# Nanobody binding to a gammaproteobacterial helix-turn-helix protein

The surface that the nanobody covers is part helix and part loop, with aromatic and methionine side chains set among polar groups and exposed backbone. It belongs to a helix-turn-helix domain-containing protein from Gammaproteobacteria.

Target sequence: MAVSIGMRKAYVYESLPATAKVLMDLLQMHWHNERPVAYGVREAAEKIGCNRNTACKAFKILQERGFINCANESLFNSKTGSKTREWRLTWMPFDYKNPSHKWEKWQPEK

Starting nanobody (VHH): QVQLQESGGGLVQAGGSLRLSCAASGSVTSNDYMGWYRQAPGKQREFVAISKPLGVDYAGSVKGRFTISRDNAKNTVYLQMNSLEPEDTAVYYCNVNILPIHYWGQGTQVTVSA

This is the structural model for those sequences.
């Protein structure tokens, strides 16, 4: 019996650490169609109730699995020292673009 | 285990109005995002409007003309479409987003004649 696409989607999300799942909720609460979500590690740690290293790992896991993309990567090298990063939430529409399917295709390393 | 029942589509002349409704049942709660997408012939489905727990958001092409509202007691979302243009002609789909999954209705046809 072939594994359904729905079972793979459930695994990608459900296998996230609880902190990353909470972070997804926090990011979605700030979602806007016309602007990326500005949300940083400090704010995330405070709202999740965890230390900054744990919050940072939550962002990294979401990015690795394709749930979020950094919307201002072109500015990272010159201006990001003091700026909160901005994120595209790939399961949500953005700027007339439909949700992406990148997170649905994520697979753990062999 | 999410069921969406859409209604309110039809034929209307340019400048006219229509109101779409979508009732959700099953595991949908007031914290889930409900909204509308549309698909014109030969085009990809596109976002129209969404009702969030803390507000609403719209595609730029419908701002000022369309209004989304929600009755949480009935798990029903409405789309009031005013000042309709022929470019609004499409199948309109109700959508529920239970993070991160999207659930879709069967669609209701809206046709705007010149």
């Amino acid at each position: 019996m072939a594994v359904s696409i729905g079972m793979r989607k459930a695994y990608v999300y459900e296998s996230l650490p609880a902190t990353a799942k909470v972070l997804m909720d926090l990011l979605q609460m700030h979602w806007h169609n016309e602007r990326p979500v500005a949300y940083g590690v400090r704010e995330a740690a405070e709202k999740i109730g965890c230390n900054r290293n744990t919050a940072c790992k939550a962002f990294k896991i979401l990015q690795e699995r394709g749930f979020i993309n950094c919307a201002n990567e072109s500015l990272f090298n010159s201006k990001t020292g003091s700026k909160t990063r901005e994120w595209r939430l790939t399961w949500m529409p953005f700027d007339y673009k439909n949700p992406s399917h990148k997170w649905e295709k994520w697979q753990p390393e062999k | 285990q999410v069921q969406l029942q859409e209604s309110g589509g039809g034929l209307v002349q340019a400048g006219g109005s229509l109101r779409l409704s979508c009732a959700a049942s099953g595991s949908v709660t007031s914290n889930d995002y409900m909204g509308w997408y549309r698909q014109a012939p030969g085009k990809q489905r596109e976002f129209v409007a969404i009702s969030k727990p803390l507000g609403v958001d719209y595609a730029g092409s419908v701002k000022g003309r369309f209004t989304i509202s929600r009755d949480n007691a009935k798990n029903t979302v409405y789309l009031q479409m005013n000042s309709l243009e022929p470019e609004d002609t499409a199948v309109y789909y109700c959508n529920v987003n239970i993070l991160p999954i999207h659930y879709w209705g069967q669609g209701t046809q809206v046709t705007v004649s010149a």

All structures and binding outcomes here are a prediction model's presumably sensible estimates, not measurements. Residues are numbered sequentially along each chain, not by an antibody scheme. Each mutant is made from and compared with the baseline, the best design up to that point.

At the start, the binder's CDR3 lies against target Tyr13, Met24, Phe67, Trp91 and Trp103. CDR1 meets target Gln28 and Met92, CDR2 covers the target loop from Trp31 to Asn33, and the framework reaches target Pro93, Tyr96 and Asn98.

## CDR2 and the CDR3 contact patch

The binder is altered by two replacements, Asp57 to Ser in CDR2 and Leu99 to Phe in CDR3. Its predicted grip on the target is thereby greatly loosened. In the baseline, Asp57 hydrogen-bonds to target His32 and the backbone of Asn33, while Leu99 rests on target Met24, Asp25 and Trp91. The mutant cannot be placed reliably, so its contacts are unknown. Serine may be too short or the ring too bulky, and neither is kept.

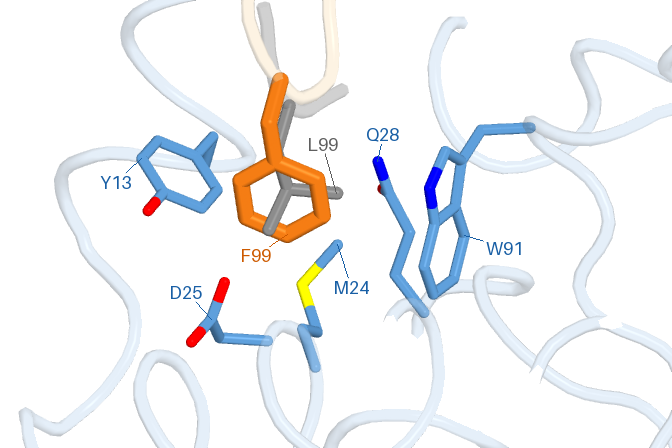
Binder Leu99 to Phe near target Met24, Asp25 and Trp91, with the old side chain in gray, the new one in orange and target residues in blue. Dashes in these pictures mark polar contacts in a single prediction; the discussion ignores those that don't recur across predictions.

Against the target, the mutant with Tyr58 to Trp in CDR2 and Pro100 to Ile in CDR3 is predicted to perform worse than the baseline. Either ring at 58 only grazes target Asn33 and Glu34, and isoleucine meets the same target aromatics as proline: Tyr13, Phe67, Trp91 and Trp103. The losses lie elsewhere, including the salt bridge from binder Lys63 to target Glu34 and the hydrogen bond from binder Asn97 to target Gln28. Proline's rigidity may help position its neighbours. The baseline stands.

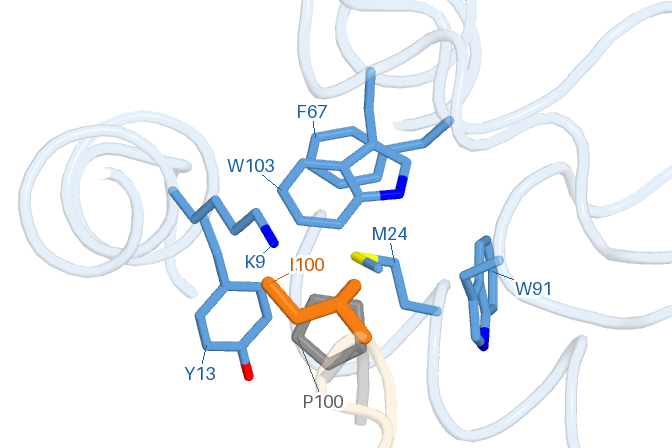
Binder Pro100 to Ile among target Tyr13, Phe67, Trp91 and Trp103.

The modelled interaction between the target and the mutant carrying Pro100 to Tyr and His102 to Val, both in CDR3, suffers badly. Baseline His102 hydrogen-bonds to the backbone of target Trp91 and leans on target Pro99. No dependable complex emerges for the mutant, which is dropped. Valine's side chain cannot form that bond, and tyrosine may crowd the aromatic cluster, so either could be responsible.

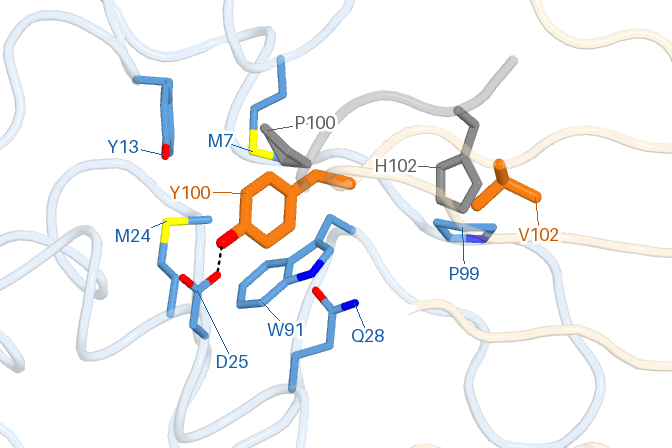
Binder Pro100 to Tyr and His102 to Val, with target Tyr13, Met24, Trp91 and Pro99.

When it comes to His102 to Met alone, predicted binding gets worse. Methionine still touches target Pro99 but loses the hydrogen bond to the target's Trp91 backbone. That loss plausibly outweighs new packing of binder Tyr37 on target Pro93 and binder Leu54 on target Met29. Histidine stays.

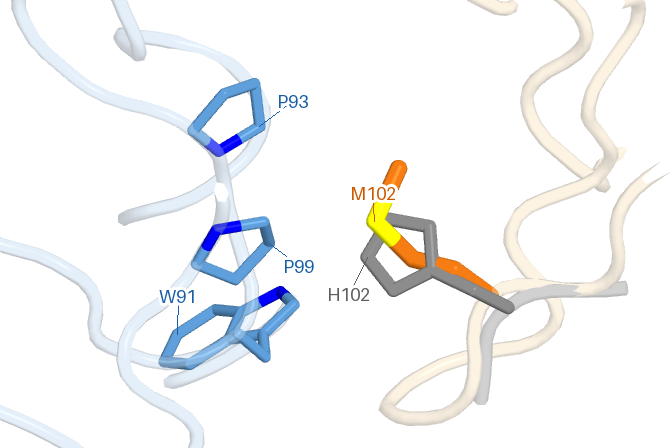
Binder His102 to Met beside target Trp91, Pro93 and Pro99.

Computed affinity after Ile50 to Leu in CDR2 and Leu99 to Met in CDR3 stands above that of the baseline. Position 50 contacts target Trp31 as before. Met99 keeps leucine's partners and also reaches target Tyr13 and Gln28, suggesting that a long, flexible, unbranched chain suits this helical surface. The two effects are not separated, and both replacements enter the baseline.

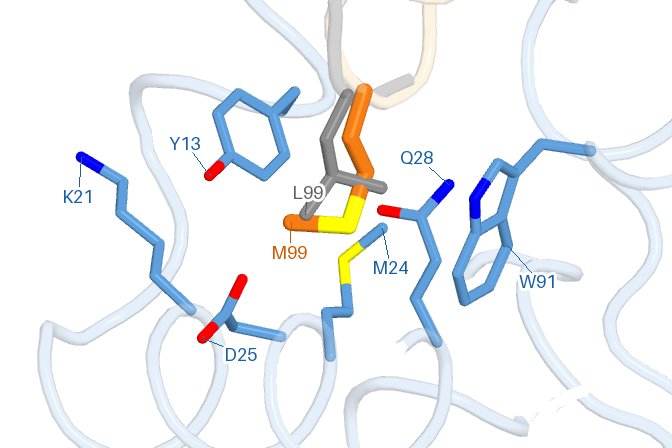
Binder Leu99 to Met among target Tyr13, Met24, Asp25, Gln28 and Trp91.

CDR3 is next altered by Met99 to Phe and His102 to Trp, and the expected grip is much loosened. Phe99 gives up target Asp25. Trp102 preserves the bond to the target's Trp91 backbone but lies on target Met92 and Pro93 instead of Pro99. Farther away, binder Arg45 and Lys52 lose their hydrogen bonds to target Asn98 and Trp31, as though the larger rings lever the binder out of place. Neither is carried forward.

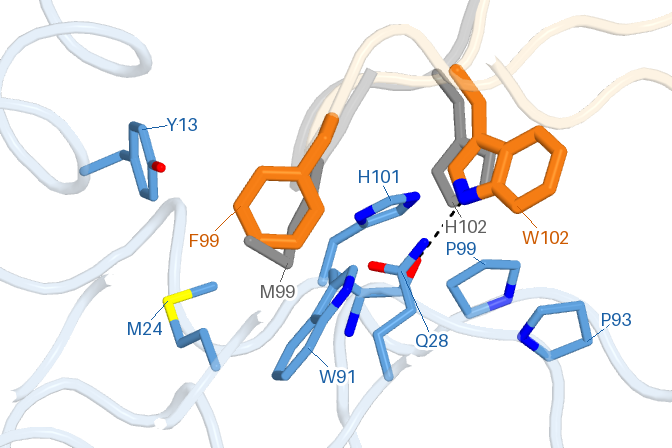
Binder Met99 to Phe and His102 to Trp, with target Tyr13, Met24, Trp91 and Pro93.

## Around target Gln28, Trp91 and Met92

The mutant with Tyr33 to Phe in CDR1 and Asn97 to Leu in CDR3 performs better than the baseline in the prediction. Both old residues hydrogen-bond to target Gln28, Tyr33 to its backbone, and both bonds disappear. In exchange, Phe33 adds target Met29 to its packing on Gln28 and Met92, Leu97 settles against target Trp91 and Met92, and binder Pro53 also meets target Met29. This patch appears to reward nonpolar packing over those bonds, though neither replacement can be credited alone. The pair joins the baseline.

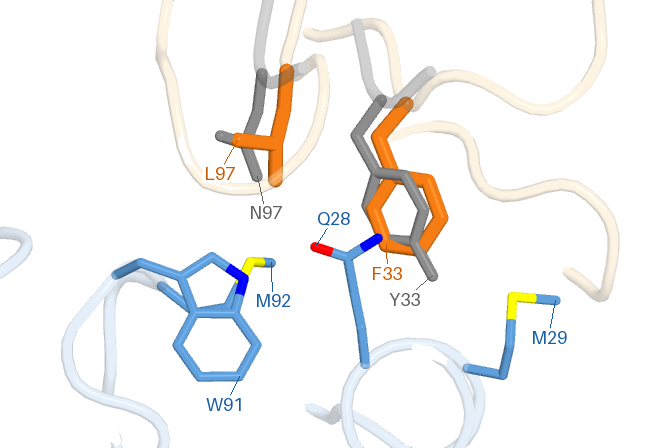
Binder Tyr33 to Phe and Asn97 to Leu against target Gln28, Met29, Trp91 and Met92.

With Leu54 to Ala in CDR2 and Leu97 to Tyr in CDR3, the predicted interaction suffers severely. In the baseline, Leu54 covers target Met29 and Leu97 sits on target Trp91 and Met92. The mutant has no trustworthy bound position, so it is only an inference that alanine leaves a gap or that tyrosine overfills its site. Both leucines remain.

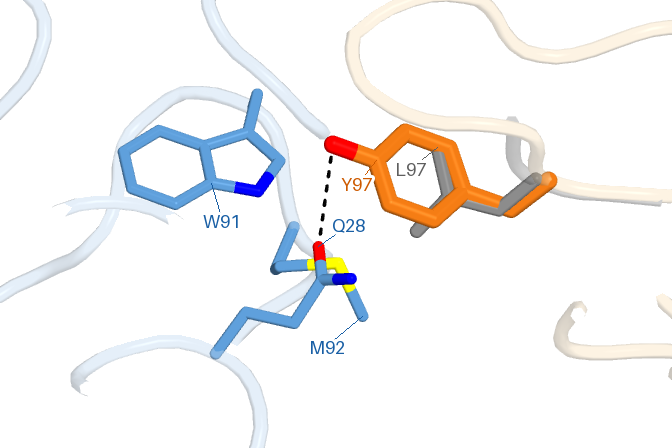
Binder Leu97 to Tyr near target Gln28, Trp91 and Met92.

As for Phe33 to Trp together with Met99 back to Leu, modelled binding gets far worse. Trp33 holds target Gln28 and Met92 but misses Met29, and Leu99 no longer reaches target Gln28. Binder Pro53 also leaves target Met29, and binder Asp57 loses its packing on target His32 and Asn33. The larger indole may displace neighbouring CDR2, although the leucine could share the blame. The baseline is unchanged.

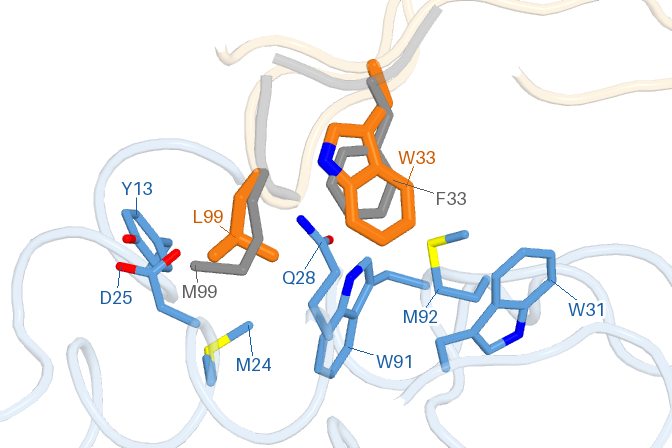
Binder Met99 to Leu and Phe33 to Trp, with target Met24, Gln28, Trp31, Trp91 and Met92.

Expected affinity after Met99 to Phe and Ile101 to Trp, both in CDR3, stands far below that of the baseline. Phe99 keeps methionine's partners, and Trp101 adds target Lys9 and Ala10 to the existing contact with Trp103. Between them, however, binder Pro100 comes away from target Phe67 and Trp91, while binder Phe33 loses target Met29. Bulk on either side seems to unseat the proline, and the mutant is set aside.

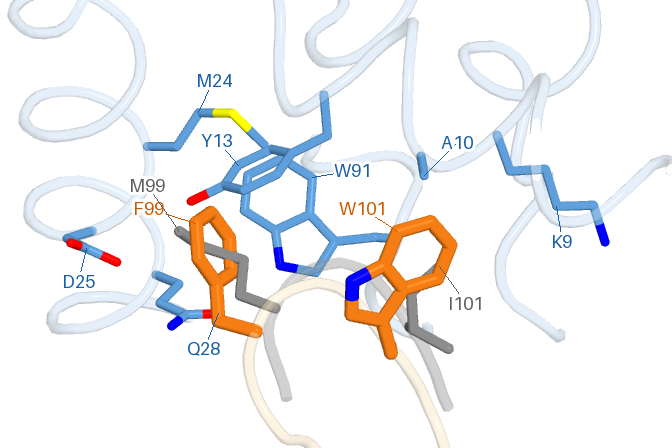
Binder Met99 to Phe and Ile101 to Trp, with target Lys9, Ala10, Tyr13, Met24 and Trp91.

## The target's Trp31 loop

The binder is altered by Asp57 to Glu in CDR2, and its predicted grip stays about as it was. Glutamate retains the hydrogen bonds to target His32 and the Asn33 backbone, losing only the packing against that asparagine. The loop apparently accepts an acid of either length. The baseline keeps aspartate.

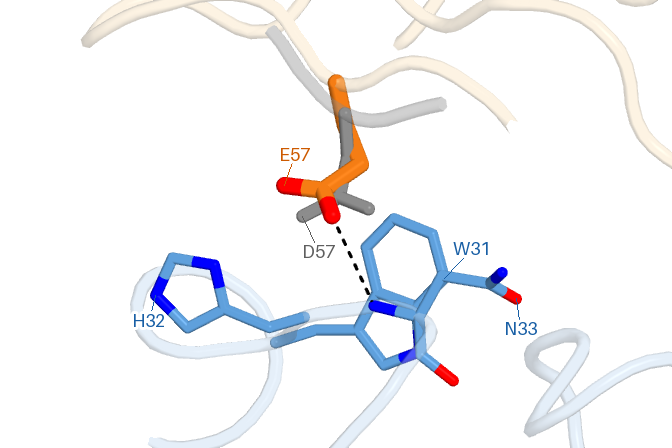
Binder Asp57 to Glu beside target Trp31, His32 and Asn33.

The Leu50 to Lys mutant, also in CDR2, is computed to perform worse than the baseline. Lysine keeps the contact with target Trp31 and extends to target Met92 and Pro93. These partners are all nonpolar, so the likely cost is a charge shielded from water with nothing to pair with. Leucine is retained.

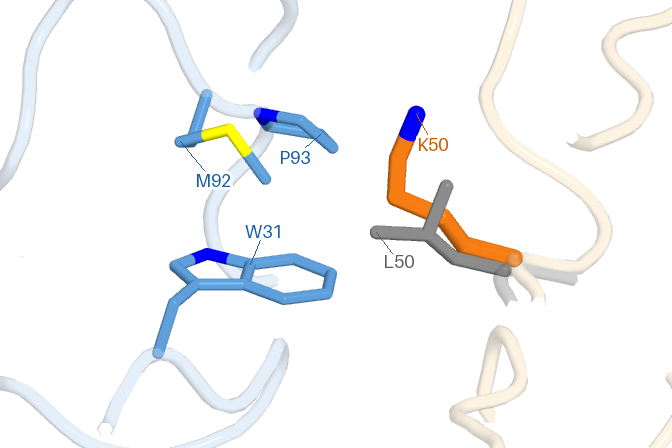
Binder Leu50 to Lys against target Trp31, Met92 and Pro93.

## Along the target from Trp91 to Trp103

The modelled interaction between the target and the CDR3 mutant with Ile101 to Val and His102 to Tyr suffers. The shorter valine loses target Trp103 and finds no stable partner. Tyr102 maintains the bond to the target's Trp91 backbone and lies against target Pro99 and His101, but binder Asp57 parts from target His32. Either lost reach at 101 or added bulk at 102 could explain the decline, and neither replacement is kept.

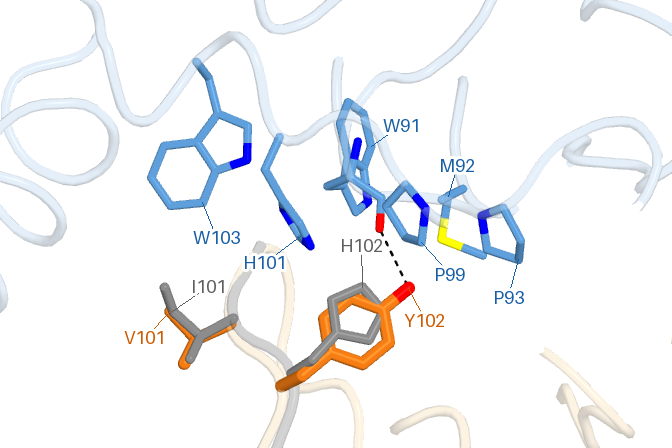
Binder His102 to Tyr and Ile101 to Val, with target Trp91, Pro99, His101 and Trp103.

With Phe33 to Leu in CDR1 and Leu97 to Ser in CDR3, predicted binding gets worse. Leu33 still meets target Gln28 and Met92, but both it and binder Pro53 lack the contact with target Met29. Ser97 has no lasting hold on target Trp91 or Met92. The smaller side chains probably underfill this nonpolar patch, and the baseline stands.

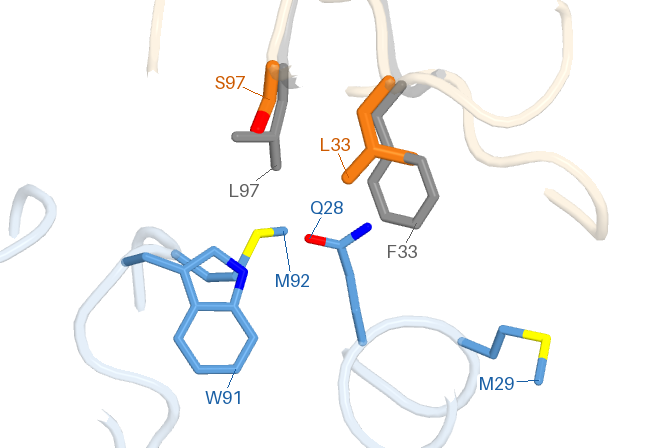
Binder Phe33 to Leu and Leu97 to Ser near target Gln28, Met29, Trp91 and Met92.

Computed affinity after Tyr58 to Pro in CDR2 stands above that of the baseline. Tyrosine only brushes target Asn33 and Glu34, and proline makes no persistent contact, so the effect seems indirect. In the framework, binder Phe47 leaves target Trp31 and Asn33 to lie on target Tyr96 and hydrogen-bond through its own backbone to target Asn98. Binder Tyr37 gains target Pro99, while binder Phe33 loses target Met29. Proline may reshape the local backbone and change how the framework sits. It enters the baseline.

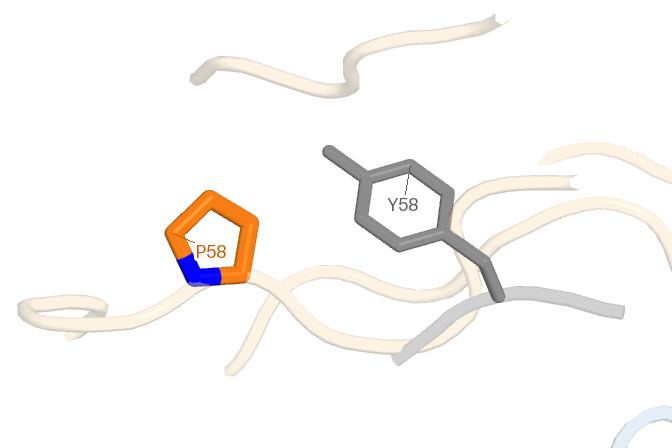
Binder Tyr58 to Pro, with the old binder laid onto the new pose and no target residue near enough to draw.

CDR3 is altered by Leu97 to Ala and Pro100 to Glu, and the predicted grip is sharply loosened. Ala97 loses leucine's contacts with target Trp91 and Met92. Glu100 trades proline's aromatic packing for contact with target Met7, a salt bridge to target Arg8 and hydrogen bonds to target Gln28 and Trp91. The binder shifts, and its Met99 leaves target Tyr13 and Met24. The new polar contacts apparently cannot repay the lost packing, and the mutant is dropped.

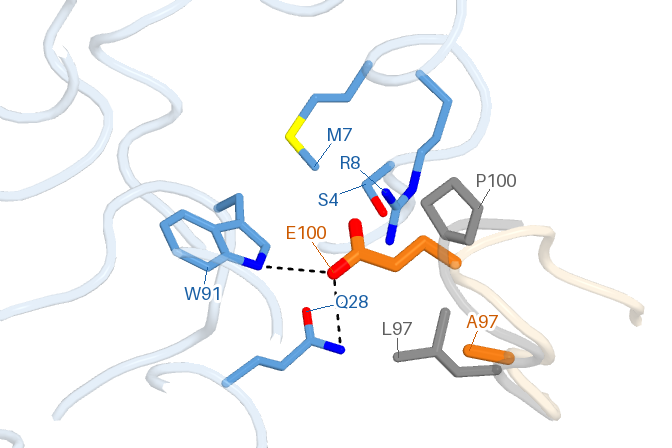
Binder Pro100 to Glu and Leu97 to Ala near target Met7, Arg8, Gln28 and Trp91, with the old binder laid onto the new pose.

## The whole interface

The best design carries Tyr33 to Phe, Ile50 to Leu, Tyr58 to Pro, Asn97 to Leu and Leu99 to Met. It is predicted to bind far better than the starting nanobody, and its interface is modelled with confidence.

Final sequence: QVQLQESGGGLVQAGGSLRLSCAASGSVTSNDFMGWYRQAPGKQREFVALSKPLGVDPAGSVKGRFTISRDNAKNTVYLQMNSLEPEDTAVYYCNVLIMPIHYWGQGTQVTVSA

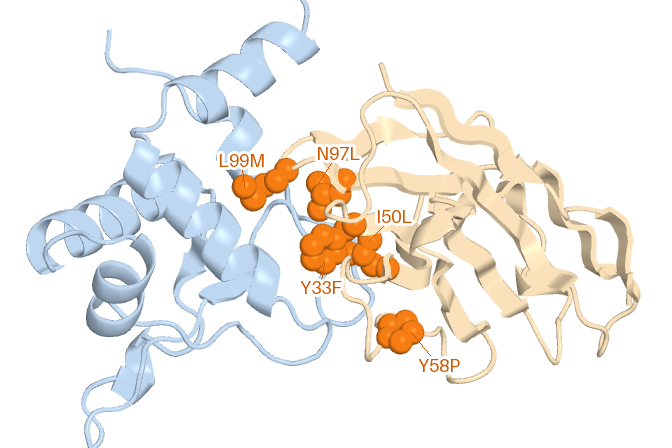
The whole final complex, with the target in pale blue, the binder in pale orange and side chains that differ from the start as orange spheres.

The predictions favor a closely fitted nonpolar core around target Trp91 and Met92. On the binder, that means phenylalanine at 33, leucine at 97, flexible methionine at 99, proline at 100 in the aromatic cluster, and isoleucine at 101 to reach target Trp103. These preferences come from paired replacements, so the share of each is uncertain.

Around that core, they favor an uncharged aliphatic residue at binder position 50 against target Trp31, and histidine at 102 bonded to the target's Trp91 backbone. Proline is preferred to tyrosine at 58, and comes with framework contact along target Tyr96 to Pro99. Either acid serves at 57 where tested, although that position is not among the final design's contacts.

The predictions argue against larger aromatics in CDR3, tryptophan at 33, small side chains at 97, and charge at 50 or 100. Added contacts alone are a poor guide here, since several mutants gain partners and still lose predicted affinity.